User: My target is a VRR-NUC domain-containing protein from Pseudomonadota: MMTVEKDIEKYLIKRAKEIGALVRKCQWVGHNHCPDRILMLPHMTLWVEVKAPKQKPRAGQQREHERMRQHGQWVTVVASRADVDCLIAKLNDSES

The starting nanobody is: QVQLVESGGGSVQAGGSLRLSCAASGTIADINGVGWFRQAPGKEREGVAALDLLQGVTYYADSVKGRFTVSLDNAKNTVYLQMNSLKPEDTALYYCAATKRLRWSWDNPSDYRYWGQGTQVTVSA

Backbone model:
Amino acid sequence: MMTVEKDIEKYLIKRAKEIGALVRKCQWVGHNHCPDRILMLPHMTLWVEVKAPKQKPRAGQQREHERMRQHGQWVTVVASRADVDCLIAKLNDSES
Amino acid sequence: QVQLVESGGGSVQAGGSLRLSCAASGTIADINGVGWFRQAPGKEREGVAALDLLQGVTYYADSVKGRFTVSLDNAKNTVYLQMNSLKPEDTALYYCAATKRLRWSWDNPSDYRYWGQGTQVTVSA
């Protein structure tokens, strides 16, 4: 589980950099449930939580993610390399 | 491209339930959102519910909150609209729509490029 989650996170970093994102590991100071990574693109910022396959954010994480979305932030979850590939495809904004 | 096929429409008495299906095929990996719209005769098409596939967030019109649920079956590439506690005013032609836009308003038909043919829902008093 930990090894698989680290593999997915490394793959996320690789694929995000390939599309020009600045990628940073994130942690709140004084608060819980910060998403694992922030992806900064020239025209948007996306927060990504990484989970092992078939796992979902814990209840506390879900509440924090929803609060962030209510403040205009984009928050998503990836739990596989396939999820990362789909995320990258969606970020290309192919029909905007 | 993207093909959307709705099914599950029909007639039901008030208080009943129906489940609509929207099966997607084609180049669908980069679909960012799927929405359900409805149009009654003489009225404008209105947003009913939607799923943001990038963030996993759902949206509902106030008139259907608590009664309708949108969901996704990834294995079947199918989005569902579960409609409970149906009312005569829910009678309409229901459409499934999809967008590949990164920025889109869930209830704005102009933001959706791909549309199904529609499925009729009729709710009797």

How does it sit?

Expert: All structures and binding outcomes here are computational estimates, and none has been measured. Numbering runs sequentially along each chain.

The nanobody's CDR1 lies against the target's helix at A89 and K90, reaching S94 beyond it. CDR2 meets R69, K90 and the stretch from W74 to T76. CDR3 spans H43, M44, W74 and the tail around E95. This design is our initial reference. Mutated residues are always the nanobody's, and their contact partners the target's.

User: What about G56->H with L102->R? G56 in CDR2 has no steady contact, while L102 in CDR3 packs against M44, W74, L91 and D93 and hydrogen-bonds to D93 through its backbone.

Expert: Predicted affinity falls sharply, and no reliable binding pose emerges. The loop may need glycine's flexibility, or arginine may fit poorly in this setting; the pair cannot tell us which.

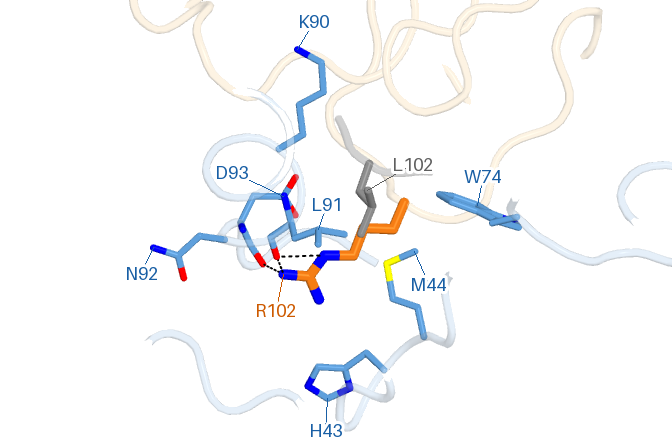
L102->R near target M44, W74 and D93, with the old side chain gray, the new one orange and target residues blue. Dashes in these pictures mark polar contacts in a single prediction; the text goes by what most predictions agree on, which may be fewer bonds.

User: And K100->Y with R101->N, in CDR3? K100 rests on E95, and R101 grazes D93, E95 and S96.

Expert: This variant comes out far behind in the prediction, with no convincing pose. Removing two positive charges beside the acidic tail is a plausible cause.

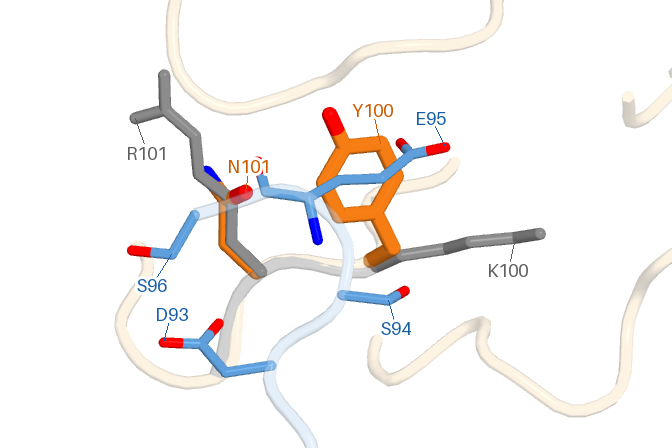
K100->Y and R101->N laid onto the reference pose, beside target D93 to S96.

User: In CDR1, D30 touches A89 and hydrogen-bonds to S94, and N32 lies against K90. What do D30->P and N32->M do?

Expert: Predicted affinity rises, and this becomes the reference. P30 packs on D93, and M32 reaches both K90 and S94. In CDR3, L102 trades D93 for S94, and both it and K100 form backbone hydrogen bonds with E95, while Y114 loses its bond there. Removing an acid near D93 and adding nonpolar packing may both help.

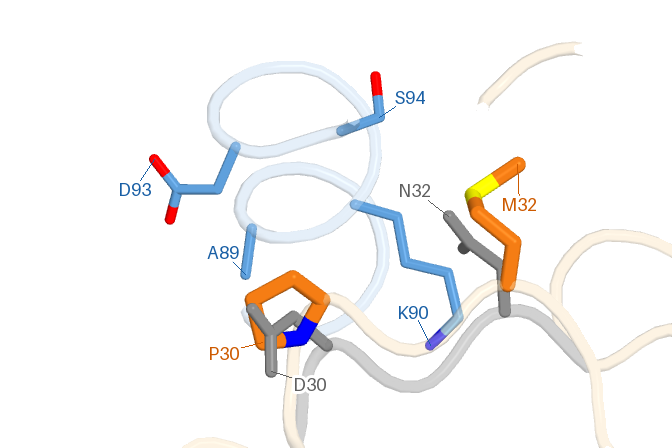
D30->P and N32->M beside target A89, K90, D93 and S94.

User: Y114 in CDR3 now only brushes E95. How does Y114->N fare?

Expert: The prediction is essentially level, so the reference stays. N114 makes no lasting contact, which suggests the ring contributes little here.

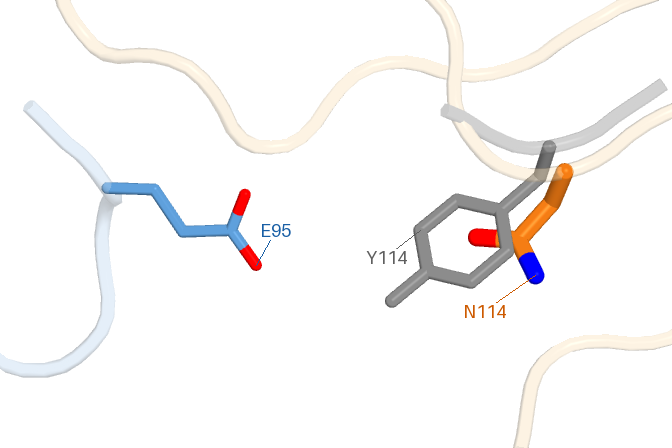
Y114->N near target E95.

User: What about K100->R with R103->Y? K100 packs and pairs backbones with E95; R103, also in CDR3, lies on W74 and hydrogen-bonds to the H43 backbone.

Expert: Predicted affinity falls steeply, leaving no trustworthy pose. Position 100 keeps its charge, so I suspect the loss of R103, though neither mutation is isolated.

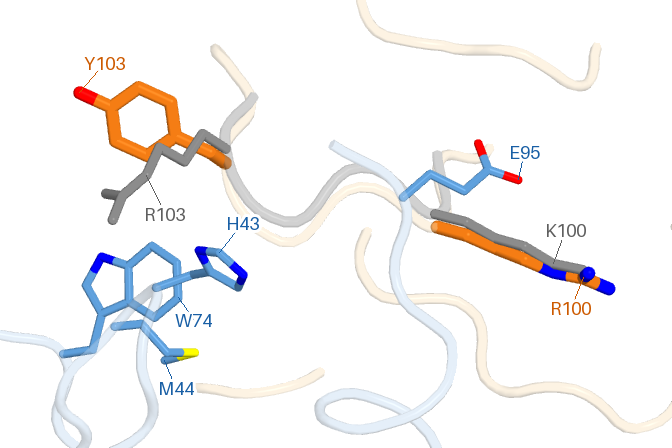
R103->Y and K100->R laid onto the reference pose, near target H43, W74 and E95.

User: A29's backbone hydrogen-bonds to K90, and P30 sits on D93. What happens with A29->D and P30->R?

Expert: The pair comes out behind in the prediction. D29 keeps the backbone bond and R30 adds a salt bridge to D93, so the contacts don't explain the drop. Losing proline's rigidity is one possibility.

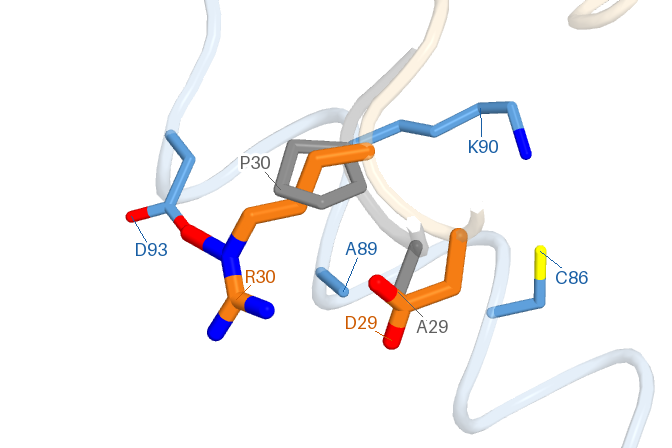
P30->R and A29->D beside target C86, A89, K90 and D93.

User: And L54->Q with R103->W? L54 in CDR2 packs against W74 and K90, with a backbone bond to T76, while R103 holds H43 and W74.

Expert: The modelled pose becomes unreliable and predicted affinity falls a long way. Both residues flank W74, so a polar glutamine or a bulky, uncharged tryptophan could each spoil that patch.

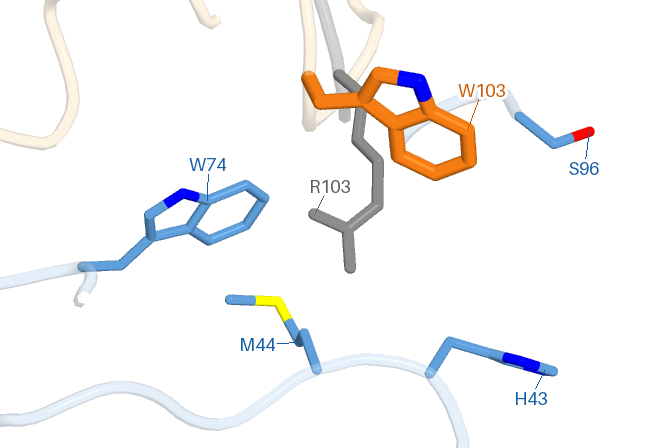
R103->W laid onto the reference pose, near target H43, M44 and W74.

User: Neither I28 nor V34 in CDR1 steadily touches the target. What of I28->L with V34->L?

Expert: Predicted affinity hardly moves, and neither is kept. L28 just grazes K90 and L34 has no steady partner, consistent with conservative swaps outside the main interface.

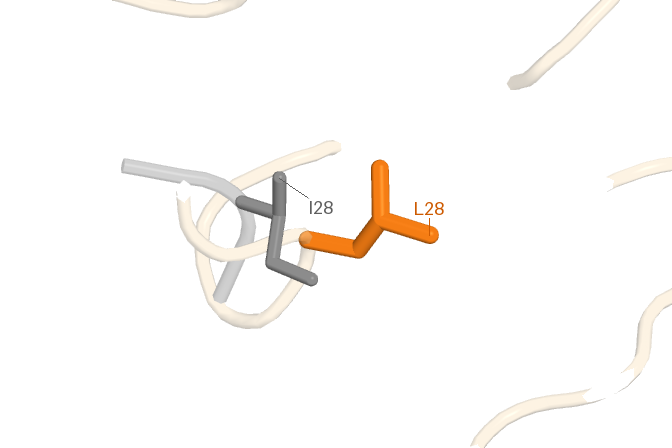
I28->L, with no target residue close enough to be drawn.

User: How about I31->F with L102->K? I31 in CDR1 skims K90; L102 packs against M44, W74 and S94 and pairs backbones with E95.

Expert: This one comes out ahead in the prediction and takes over as the reference. F31 still only skims K90, while K102 keeps leucine's contacts and adds H43. Elsewhere, A29 gains packing on C86, L54 on T76, and R103 bonds to the G72 backbone. Lysine may suit the site by packing with its stem while carrying positive charge near the acidic tail, but F31 could share the credit.

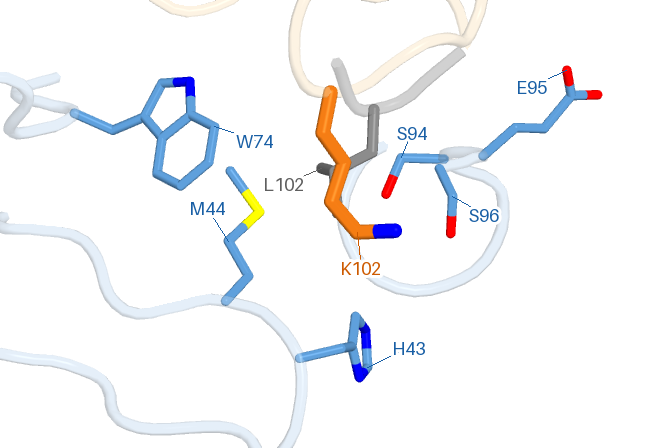
L102->K among target H43, M44, W74, S94 and E95.

User: With P30 on D93 and K102 against H43, M44, W74, S94 and E95, what do P30->S and K102->L give?

Expert: Predicted affinity falls. S30 leaves D93 and barely reaches K90, and L102 lacks the S94 contact. L54 picks up L46, but the recent C86, T76 and G72 contacts go. Less packing at either mutated position could be responsible.

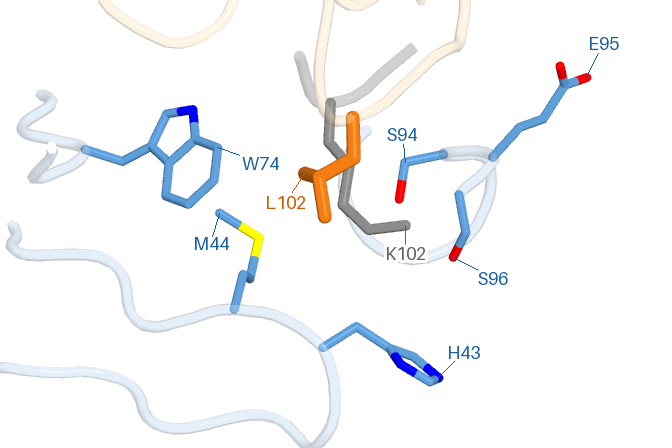
K102->L near target H43, M44, W74 and S94.

User: Suppose K102->L, at that same site, comes with M32->L instead? M32 lies across K90 and S94.

Expert: That lands behind the reference in the prediction. L32 reaches only K90, perhaps because it is shorter, and L102 lacks H43. Again L54 trades T76 for L46 and R103 loses G72, hinting that lysine helps seat the neighbouring contacts.

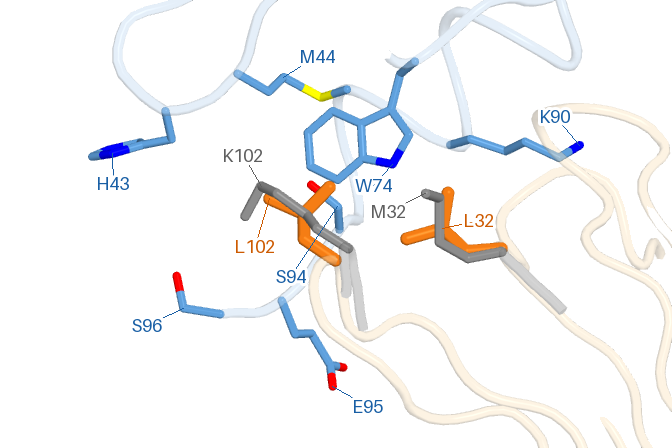
K102->L and M32->L near target H43, W74, K90 and S94.

User: And A29->I with K102->H? A29 touches C86 and bonds to K90, while K102 reaches from H43 and W74 to the tail.

Expert: Here predicted affinity falls heavily. I29 keeps alanine's contacts. H102 hydrogen-bonds to S94 but leaves W74, R103 loses both W74 and G72, and L54 slips off T76. The weakened hold on W74 is a likely cause, though either mutation might trigger it.

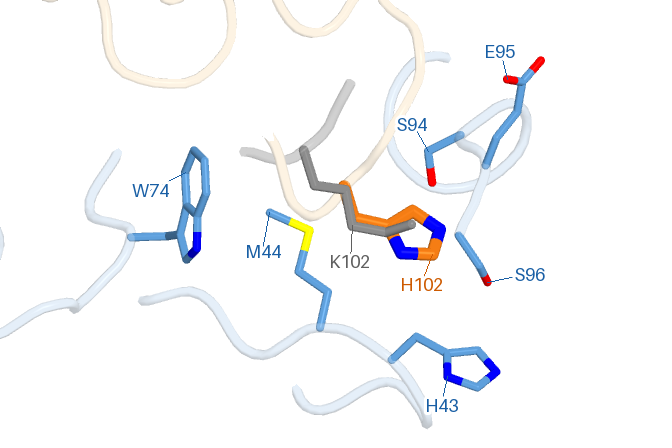
K102->H near target H43, M44, W74, S94 and E95.

User: F31, and L53 in CDR2, each touch K90 only lightly. What about F31->K with L53->F?

Expert: The prediction puts it far behind. K31 forms a salt bridge with D93, K100 gains one with E95, and F53 packs on K90. However, L54 loses K90 and T76, shifting toward L46, and A29 loses C86. The larger ring may displace L54, at a cost the salt bridges don't repay.

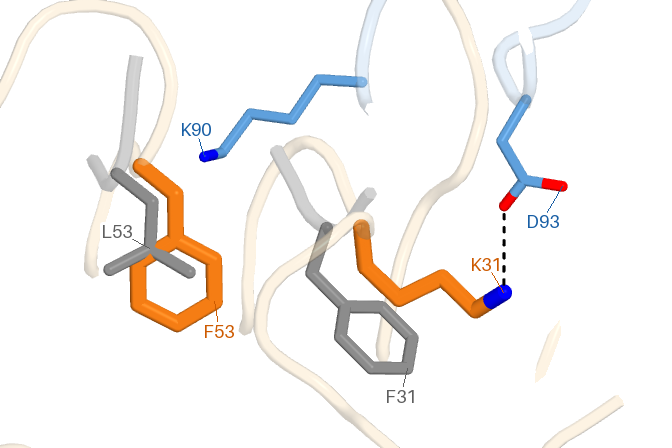
F31->K and L53->F beside target K90 and D93.

User: What about L53->Y with R103->Y? L53 brushes K90, and R103 lies on W74 and bonds to the G72 backbone.

Expert: There is a large fall in predicted affinity, and no dependable pose. Every aromatic replacement of R103 so far has lost the pose, though always alongside another mutation, and a ring at 53 is also suspect.

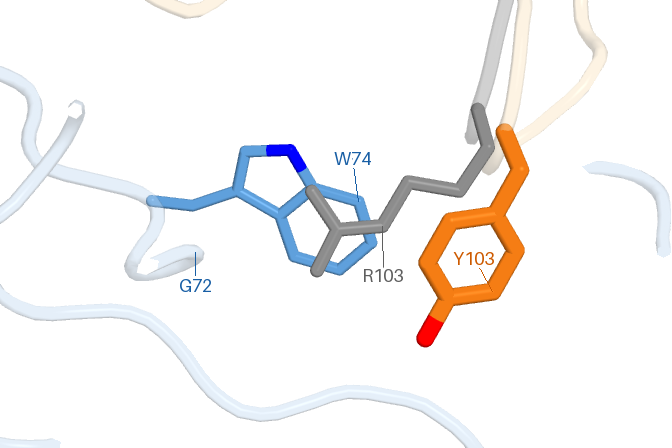
R103->Y near target G72 and W74.

User: V57 in CDR2 rests on R69, and K102 on H43, M44, W74 and the tail. How do V57->D and K102->M fare?

Expert: They come out behind in the prediction. D57 makes no steady contact with R69 despite the opposite charge. M102 retains lysine's contacts, but R103 loses G72 and M32 loses S94. The missing valine packing or the missing positive charge could account for it.

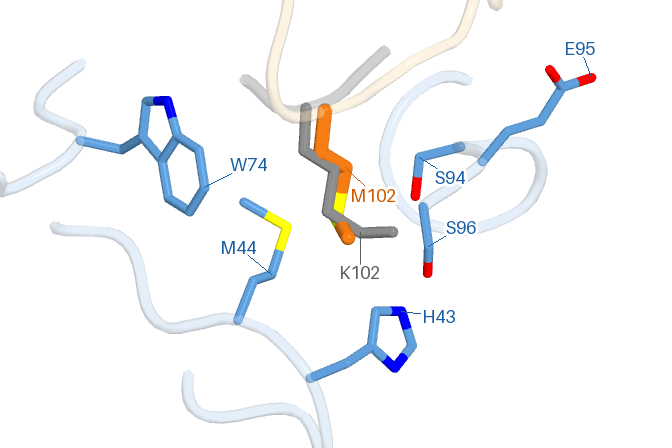
K102->M among target H43, M44, W74, S94 and E95.

User: And K102->R alone, where lysine packs against H43, M44, W74 and S94 and pairs backbones with E95?

Expert: Predicted affinity rises, making this the reference. R102 keeps those contacts, packs on E95, and adds hydrogen bonds to S94 and S96, plus one from its backbone to W74. Its guanidinium group probably engages the tail more fully than lysine's single amine. Arginine's earlier poor showing may therefore reflect G56->H or the different CDR1.

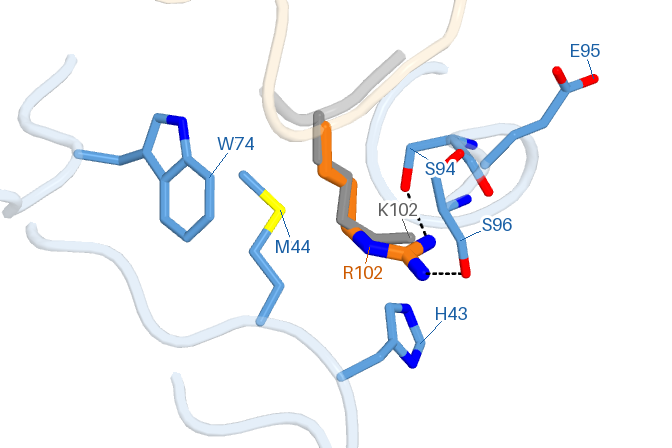
K102->R among target H43, M44, W74, S94, E95 and S96.

User: Which design is best overall?

Expert: That last variant, carrying D30->P, I31->F, N32->M and L102->R. It comes out far ahead of the start in the prediction, with a confidently modelled interface.

Its sequence is: QVQLVESGGGSVQAGGSLRLSCAASGTIAPFMGVGWFRQAPGKEREGVAALDLLQGVTYYADSVKGRFTVSLDNAKNTVYLQMNSLKPEDTALYYCAATKRRRWSWDNPSDYRYWGQGTQVTVSA

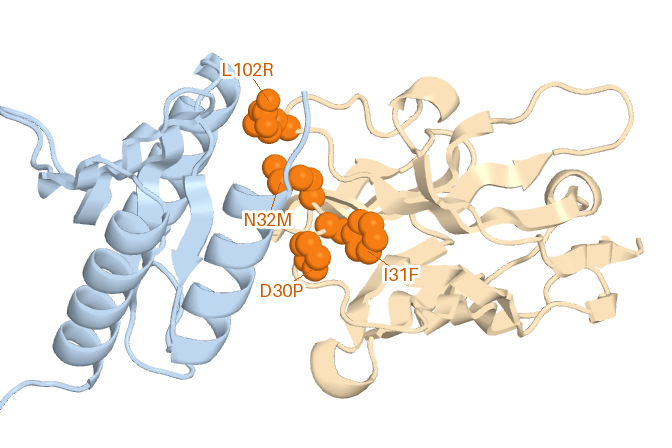
The final complex, target pale blue and nanobody pale orange, with side chains that differ from the start as orange spheres.

User: What does this target want from a binder?

Expert: The predictions favor surrounding the target's W74 while gripping its acidic tail. Binder position 102 does both, best as a long, positive arginine. R103 covers W74 and bonds to G72, while K100, R101 and R113 hold E95 and S96. In CDR2, nonpolar L54 and V57 pack on W74 and R69 respectively, with Q55 bonding to the V75 backbone. Against the target's helix, the favored CDR1 has a small A29, a rigid P30 and a long, nonpolar M32.

They argue against aromatics at 53 or 103, stripping positive charge from 100 to 103, and chasing salt bridges to D93 at the expense of existing contacts. Those cautions rest on paired mutations, so individual blame remains uncertain.